The target is the transcription elongation factor GreA/GreB N-terminal domain-containing protein from the Patescibacteria group.

Target sequence: MENEKLKNLEKELDLYRKKLTQMQKDWSASRGGSRYGDEYLEMQIKVYQDMIISVKKEIFELRRKK

Starting nanobody binder, numbered sequentially along the chain: EVQLVESGGGLVQPGGSLRLSCAASGFTISDNFMSWVRQAPGKGLEWIGRIADSGYTLYNPSLESLVTISRDNSKNTLYLQMNSLRAEDTATYYCARIFDGSLDGSGNYTGFVWGQGTTVTVSS

Co-folded model of the target and the binder:
Amino acid sequence: MENEKLKNLEKELDLYRKKLTQMQKDWSASRGGSRYGDEYLEMQIKVYQDMIISVKKEIFELRRKK
Amino acid sequence: EVQLVESGGGLVQPGGSLRLSCAASGFTISDNFMSWVRQAPGKGLEWIGRIADSGYTLYNPSLESLVTISRDNSKNTLYLQMNSLRAEDTATYYCARIFDGSLDGSGNYTGFVWGQGTTVTVSS
């Protein structure tokens, strides 16, 4: 049922937001030097930002159709 | 020990189709969120989509009609099917493990493992 799909997407969005917030906080704190590898941190942030946009769009579309 | 190896890239004609493979070792892909990303020459990274541990897929809306992500859990292998390829699809394609279930909040980078990439060139 689409309600279960929507609930799982909402959980996924919350997870991605939490991870993105922590990564951005770590990135800001590590300006000019990185404990986690600067090149991979920036890449992960970008991917999470893209995933969040897509998950939000899917949630919006599912809510419109209910 | 944890490794991702992409393959299946090469030269393809416009309008053609191609399936990329990503062989995983050191972890089980069906227990993880797996993703494909690409980087065209001179451009930034573009997220293509992901398959959740449940098998549920989600795609970048701009690519949704052109790509399909699948997996074969018995071979521990992730796939990207691409159709109706065009010059703008020329890029290096990477698979990645983007999440491993760790939520300690320490900047959790342990789940983000990348392959070396496989290059797709769409050209006459």
């Amino acid at each position: 049922m689409e309600n279960e799909k929507l609930k799982n997407l909402e959980k996924e969005l919350d997870l991605y937001r939490k991870k993105l917030t922590q990564m951005q906080k770590d990135w800001s704190a590590s300006r000019g030097g990185s404990r986690y590898g600067d090149e991979y941190l920036e890449m992960q942030i970008k991917v999470y930002q893209d995933m969040i946009i897509s998950v939000k769009k899917e949630i919006f579309e599912l809510r419109r159709k209910k | 020990e944890v490794q991702l190896v992409e393959s299946g890239g090469g030269l393809v004609q416009p309008g053609g189709s191609l399936r990329l493979s990503c062989a995983a070792s050191g972890f089980t892909i069906s227990d993880n969120f797996m993703s494909w990303v690409r980087q065209a020459p001179g451009k930034g990274l573009e997220w293509i989509g992901r398959i959740a541990d449940s098998g549920y897929t989600l795609y970048n809306p701009s690519l949704e009609s052109l790509v399909t992500i699948s997996r074969d859990n018995s071979k521990n292998t992730l796939y990207l099917q691409m159709n109706s390829l065009r010059a703008e699809d020329t890029a290096t394609y990477y698979c990645a493990r983007i999440f491993d279930g760790s939520l300690d909040g320490s900047g959790n980078y342990t789940g983000f493992v990348w392959g070396q990439g496989t290059t797709v060139t769409v050209s006459s």

Every structure and binding outcome here is a computed prediction, not a measurement.

## Mutant 1

Problem: Do the binder mutations Arg50His and Tyr56Trp, both in CDR2, bring stronger predicted binding than the starting design, our first incumbent?

Solution: No, predicted binding weakens greatly. Arg50 originally forms a salt bridge with target Glu12, and Tyr56 rests against target Lys5. The mutant has no reliable pose. Histidine, shorter and mostly neutral, probably cannot keep the bridge, though either mutation could be responsible.

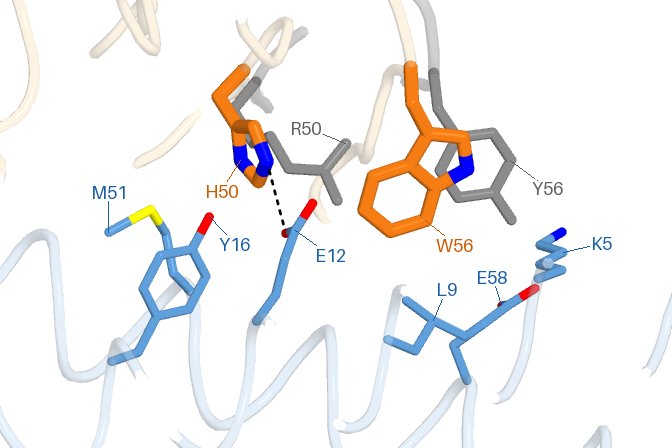
Arg50His and Tyr56Trp near target Lys5 and Glu12, with old side chains gray, new ones orange and target residues blue. Throughout, dashed lines are the polar contacts of just the one model drawn; the description keeps to bonds found in a majority of the models.

## Mutant 2

Problem: Is the CDR3 mutant Phe112Leu predicted to bind more strongly?

Solution: No, it appears comparable, so the incumbent stays. Phe112 packs against target Gln44, Val47 and Tyr48. Leucine gives up Val47 but keeps the others and adds a backbone hydrogen bond to target Tyr40, suggesting that an aromatic ring is not essential here.

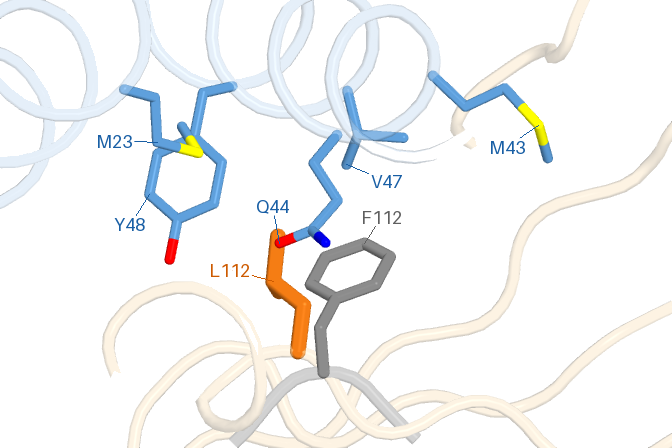
Phe112Leu beside target Gln44, Val47 and Tyr48.

## Mutant 3

Problem: How does Phe112Val affect the computed favourability of binding?

Solution: It goes down, and the binder cannot be placed with confidence. Valine is shorter than leucine and branches nearer the backbone, so it may fail to reach target Gln44, Val47 and Tyr48, which phenylalanine covers.

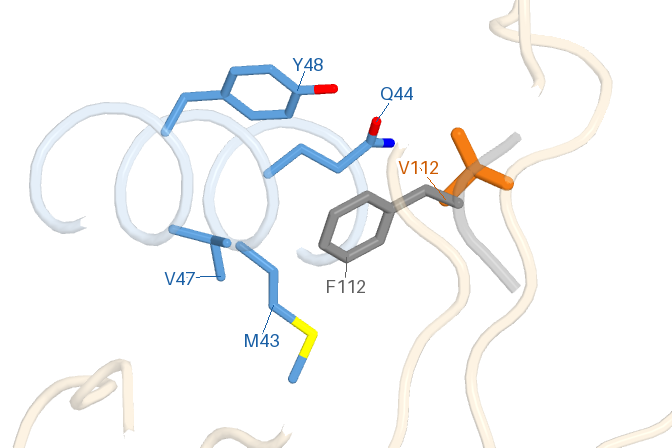
Phe112Val with target Gln44, Val47 and Tyr48.

## Mutant 4

Problem: Do Arg50Lys and Ser102Gly strengthen predicted binding?

Solution: No, predicted binding weakens, and the pose is uncertain. Lysine keeps the charge that pairs with target Glu12 but lacks arginine's broad hydrogen-bonding group. Binder Ser102 has no stable contact, yet glycine could loosen CDR3. The two effects cannot be separated.

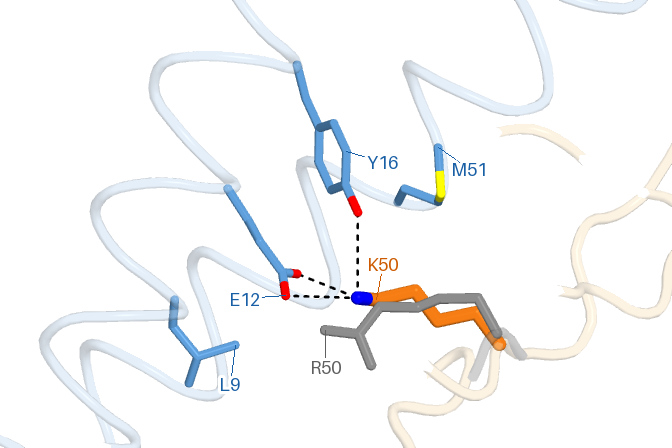
Arg50Lys near target Glu12 and Tyr16.

## Mutant 5

Problem: Is the mutant with Arg50Tyr and Ser102Glu expected to bind more tightly?

Solution: No, it is predicted to bind far more weakly. No dependable pose emerges. Neutral tyrosine cannot form a salt bridge with target Glu12, a plausible cost, although the new charge at binder position 102 may contribute.

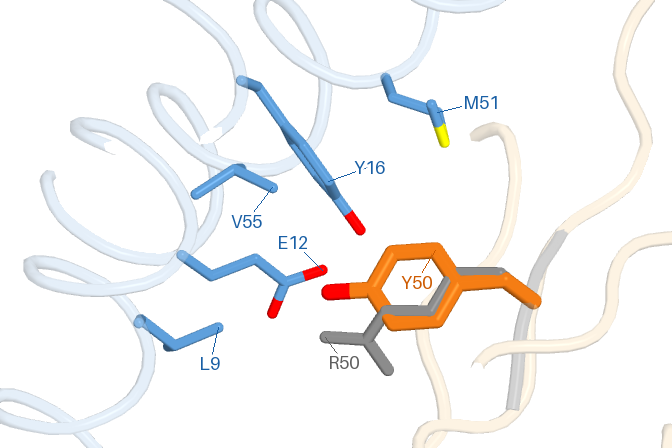
Arg50Tyr laid onto the incumbent's pose, near target Glu12, Tyr16 and Met51.

## Mutant 6

Problem: How is the modelled favourability of binding affected by Ser102Asp and Gly105Thr?

Solution: It is essentially unaffected, and neither mutation is kept. Neither CDR3 position holds a lasting contact with the target before or after, which probably explains the tolerance.

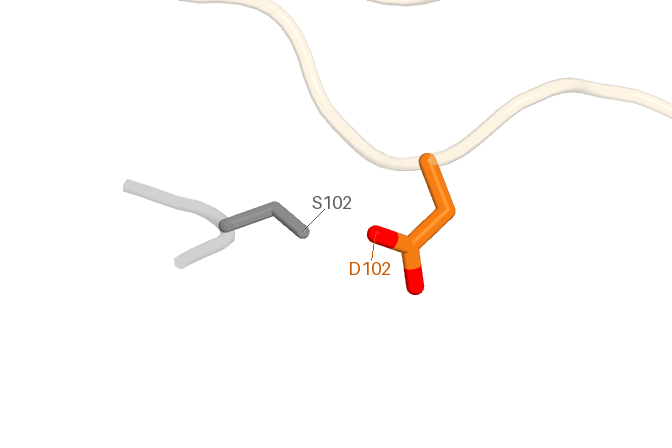
Ser102Asp, with the old binder laid onto the new pose and no target residue close enough to draw.

## Mutant 7

Problem: Does Leu103Asn in CDR3 bring stronger predicted binding than the incumbent's?

Solution: Yes, stronger binding is predicted, and this becomes the incumbent. Leucine only grazes target Leu15, whereas asparagine hydrogen-bonds to target Lys19. Binder Asn108 and Trp47 gain backbone hydrogen bonds to target Lys19 and Asp50 respectively, and binder Tyr109 settles against target Gln22. Replacing an underused hydrophobic group with a polar partner seems to seat the loop better.

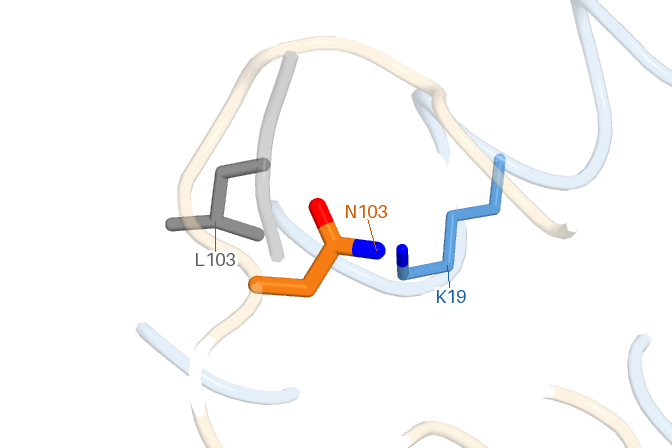
Leu103Asn beside target Lys19, with the old binder laid onto the new pose.

## Mutant 8

Problem: Is the CDR2 mutant Leu58Phe predicted to bind more strongly?

Solution: No, its modelled binding is much weaker. Both side chains lie against target Ser54, Val55 and Glu58, but binder Ile98 loses its packing with target Tyr48. The larger ring may shift the binder along the helix, though the local contacts do not explain so large a drop.

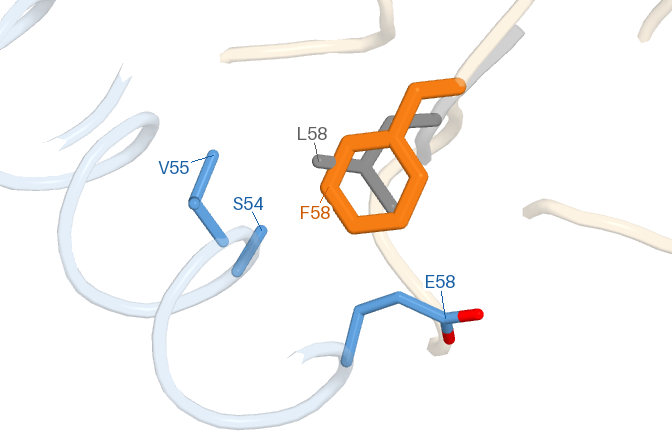
Leu58Phe against target Ser54, Val55 and Glu58.

## Mutant 9

Problem: What does Ile98Leu in CDR3 do to the computed favourability of binding?

Solution: It changes little, so Ile98 stays. Leucine preserves the backbone hydrogen bond to target Tyr48 and the contact with target Met51. Binder positions 98 and 112 both stop packing against that tyrosine, apparently at little net cost.

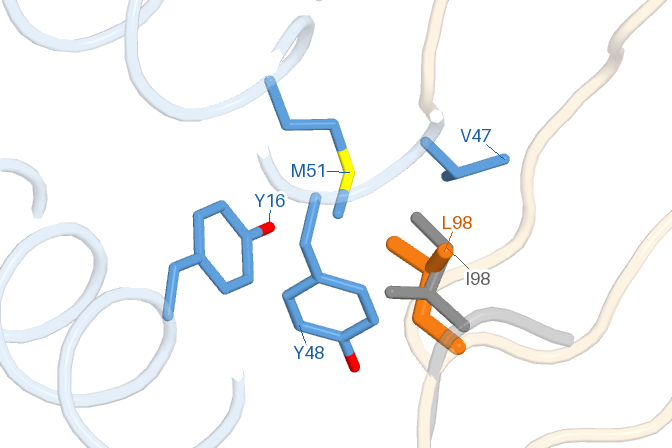
Ile98Leu near target Tyr48 and Met51.

## Mutant 10

Problem: Do Asn108Ser and Tyr109Ser in CDR3 strengthen predicted binding?

Solution: No, predicted binding weakens. Position 108 loses its backbone hydrogen bond to target Lys19. Ser109 still hydrogen-bonds to target Asp26 but gives up the ring's packing across target Gln22, Met23, Asp26 and Leu41. Both losses may matter.

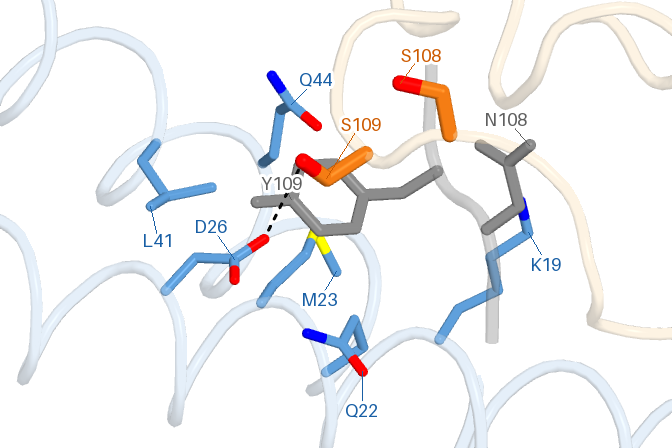
Asn108Ser and Tyr109Ser with target Lys19, Gln22, Met23 and Asp26.

## Mutant 11

Problem: Is the mutant with Arg50Lys and Tyr109Asn expected to bind more strongly?

Solution: No, far weaker binding is predicted. Lys50 keeps the salt bridge to target Glu12 and touches target Tyr16, while binder Tyr56 gains contact with target Lys5. Asn109, however, merely brushes target Gln44, losing tyrosine's broad packing and its hydrogen bond to target Asp26. That looks the likelier cause, though it is not tested alone.

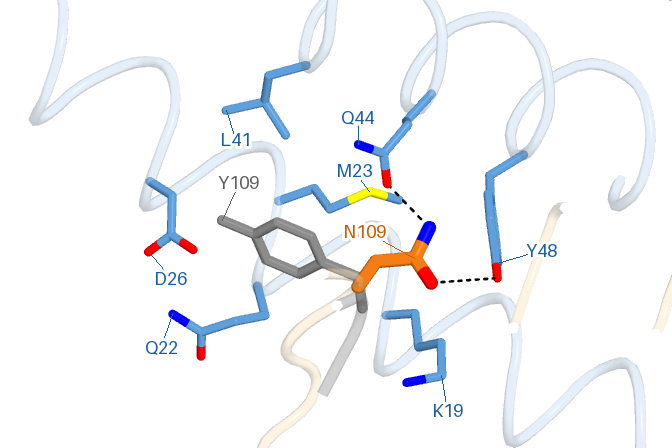
Tyr109Asn among target Gln22, Asp26, Leu41 and Gln44.

## Mutant 12

Problem: How do Ile98Val and Phe112Tyr affect the modelled favourability of binding?

Solution: It falls sharply. Val98 trades packing against target Tyr48 for target Tyr16, and Tyr112 holds none of phenylalanine's contacts. Binder Phe99 and Asn108 also lose interactions with target Lys19. The added hydroxyl may fit poorly, or the smaller valine may reposition CDR3.

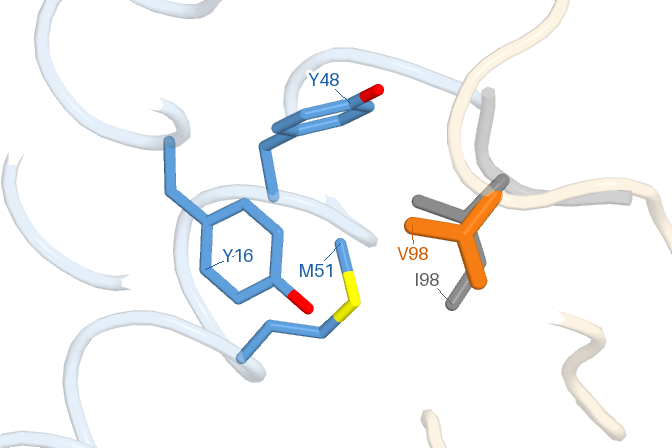
Ile98Val near target Tyr16, Tyr48 and Met51.

## Mutant 13

Problem: Do Gly107Glu and Phe112Trp in CDR3 bring stronger predicted binding?

Solution: Yes, predicted binding strengthens, and both enter the incumbent. Glu107 packs against target Gln22, which glycine only skims. Trp112 keeps target Gln44 and Val47 but releases Tyr40 and Tyr48. Binder Leu45 and Trp47 replace binder Val37 against target Val47, binder Tyr109 reaches target Tyr36, and binder Ile98 loses its backbone hydrogen bond. The repacking seems favourable overall, but this mutant cannot apportion the credit.

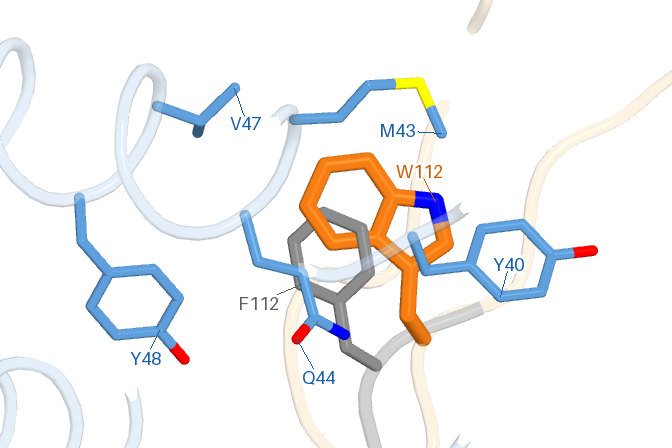
Phe112Trp beside target Gln44, Val47 and Tyr48.

## Mutant 14

Problem: Is the mutant with Ile98Leu and Glu107Gly predicted to bind more strongly?

Solution: Yes, its modelled binding is stronger, making it the incumbent. Leu98 keeps target Met51, sheds packing against target Val47 and Tyr48, and restores the backbone hydrogen bond to the latter. Gly107 again only skims the target, while binder Gly105 gains a backbone hydrogen bond to target Lys18 and binder Val37 regains target Val47. This design differs from mutant 9 only by Trp112, which suggests that tryptophan helps, at least alongside Leu98.

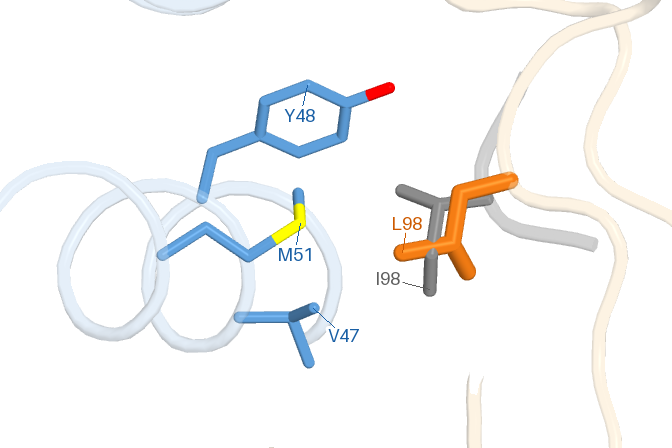
Ile98Leu with target Val47, Tyr48 and Met51.

## Mutant 15

Problem: How is the computed favourability of binding affected by Phe33Lys in CDR1 together with Leu58Phe?

Solution: It drops steeply, leaving no trustworthy pose. In the incumbent, Phe33 rests against target Glu12, and Leu58 against target Ser54, Val55 and Glu58. Leu58Phe alone is very costly in mutant 8, so little can be concluded about the lysine.

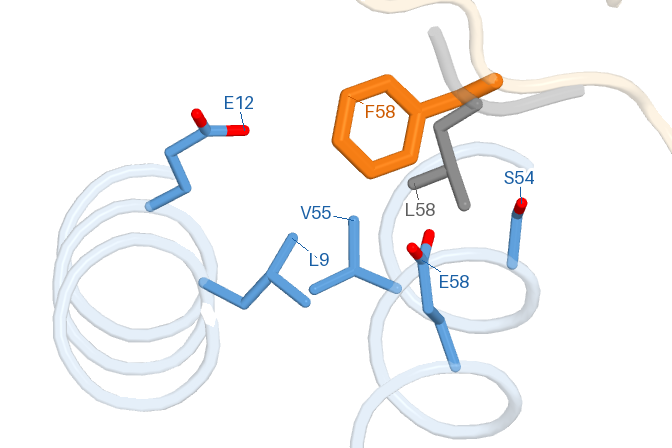
Leu58Phe near target Ser54, Val55 and Glu58.

## Mutant 16

Problem: Do Phe33Arg and Gly107Tyr strengthen predicted binding?

Solution: No, predicted binding weakens greatly. Arg33 keeps contact with target Glu12 and adds a salt bridge, while Tyr107 packs against target Gln22. Despite further gains elsewhere, binder Leu98 and Gly105 lose their backbone hydrogen bonds to target Tyr48 and Lys18. Perhaps CDR3 is displaced, or the new charge crowds binder Arg50; the contacts do not settle it.

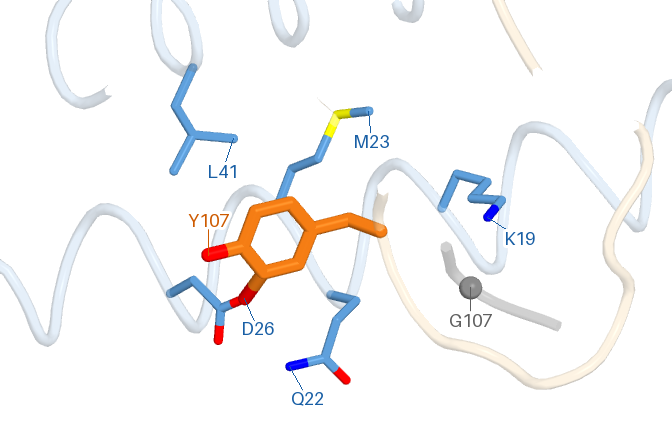
Gly107Tyr near target Lys19 and Gln22, with the old binder laid onto the new pose.

## Mutant 17

Problem: Is the mutant with Arg50Trp and Asn108Trp expected to bind more tightly?

Solution: No, much weaker binding is predicted, with no clear pose. Tryptophan cannot replace arginine's salt bridge to target Glu12, and its bulk at position 108 may disturb the backbone hydrogen bond to target Lys19.

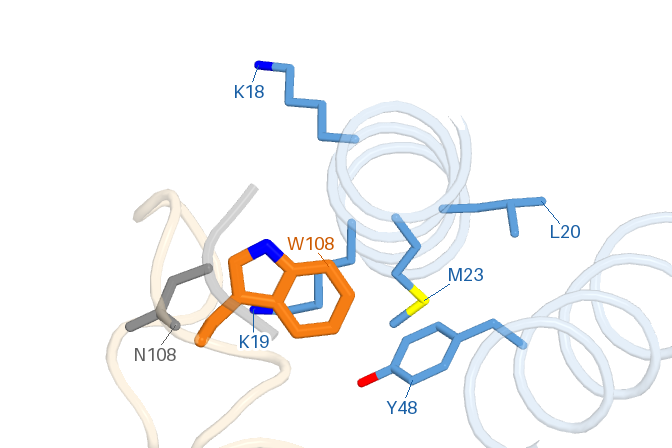
Asn108Trp laid onto the incumbent's pose, near target Lys18, Lys19 and Met23.

## Mutant 18

Problem: What do Tyr56Arg and Leu98Tyr do to the modelled favourability of binding?

Solution: It goes far down. Tyr56 has no persistent contact in the incumbent, whereas Arg56 brings positive charge close to target Lys5. Tyr98 hydrogen-bonds to target Tyr16 but loses the backbone bond to target Tyr48, and binder Phe99 comes away from target Tyr16 and Lys19. Repulsion and crowding are both plausible.

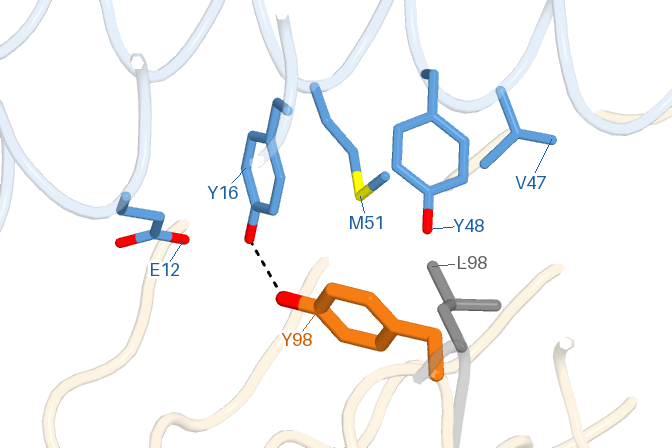
Leu98Tyr among target Tyr16, Tyr48 and Met51.

## Mutant 19

Problem: Do Arg50Met and Gly105Asp bring stronger predicted binding than the incumbent's?

Solution: No, predicted binding is far weaker, and the binder's placement is unresolved. Methionine is long but offers target Glu12 no charge. Aspartate may also restrict the loop shape that lets Gly105 hydrogen-bond to target Lys18.

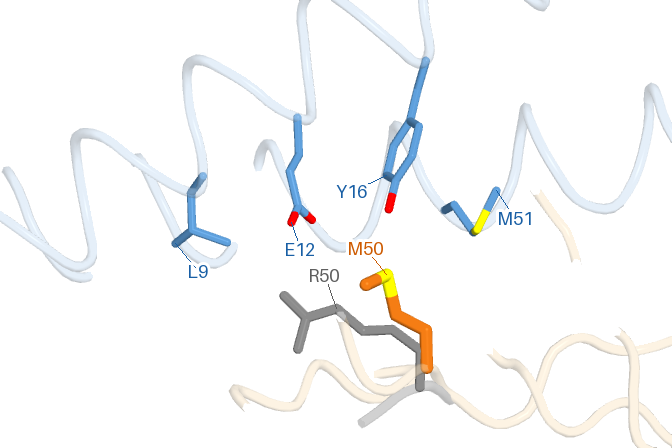
Arg50Met near target Glu12 and Tyr16.

## What the target asks of a binder

The best design is mutant 14, which carries Ile98Leu, Leu103Asn and Phe112Trp and is predicted to bind far more strongly than the start.

Its sequence: EVQLVESGGGLVQPGGSLRLSCAASGFTISDNFMSWVRQAPGKGLEWIGRIADSGYTLYNPSLESLVTISRDNSKNTLYLQMNSLRAEDTATYYCARLFDGSNDGSGNYTGWVWGQGTTVTVSS

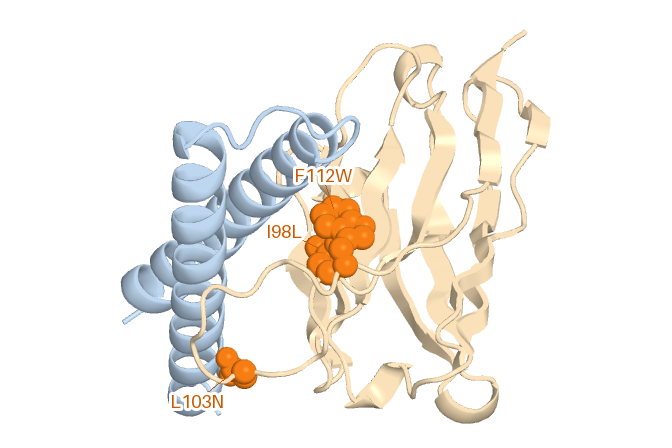
The final complex, target pale blue and binder pale orange, with Ile98Leu, Leu103Asn and Phe112Trp as orange spheres.

The predictions favour broad hydrophobic cover of the target's helices. Binder framework residues Val37, Leu45 and Trp47 gather around target Val47, joined by a large side chain at 112, preferably tryptophan paired with Leu98 against target Met51. Binder Leu58 suits target Ser54, Val55 and Glu58, while the rings of binder Phe33, Phe99 and Tyr109 lie along the stretch from target Glu12 to Asp26.

They also favour well-placed polar partners: binder Arg50 for target Glu12, and a CDR3 whose Gly105 and Asn108 make backbone hydrogen bonds to target Lys18 and Lys19. Asparagine is preferred to leucine at binder position 103, although its own hydrogen bond is not evident in the final model.

The single mutations to avoid are valine at 112 and phenylalanine at 58. Paired mutations argue, less directly, against replacing Arg50, shrinking Tyr109, putting tyrosine at 98 or 112, or adding positive charge at 33 or 56 of the binder.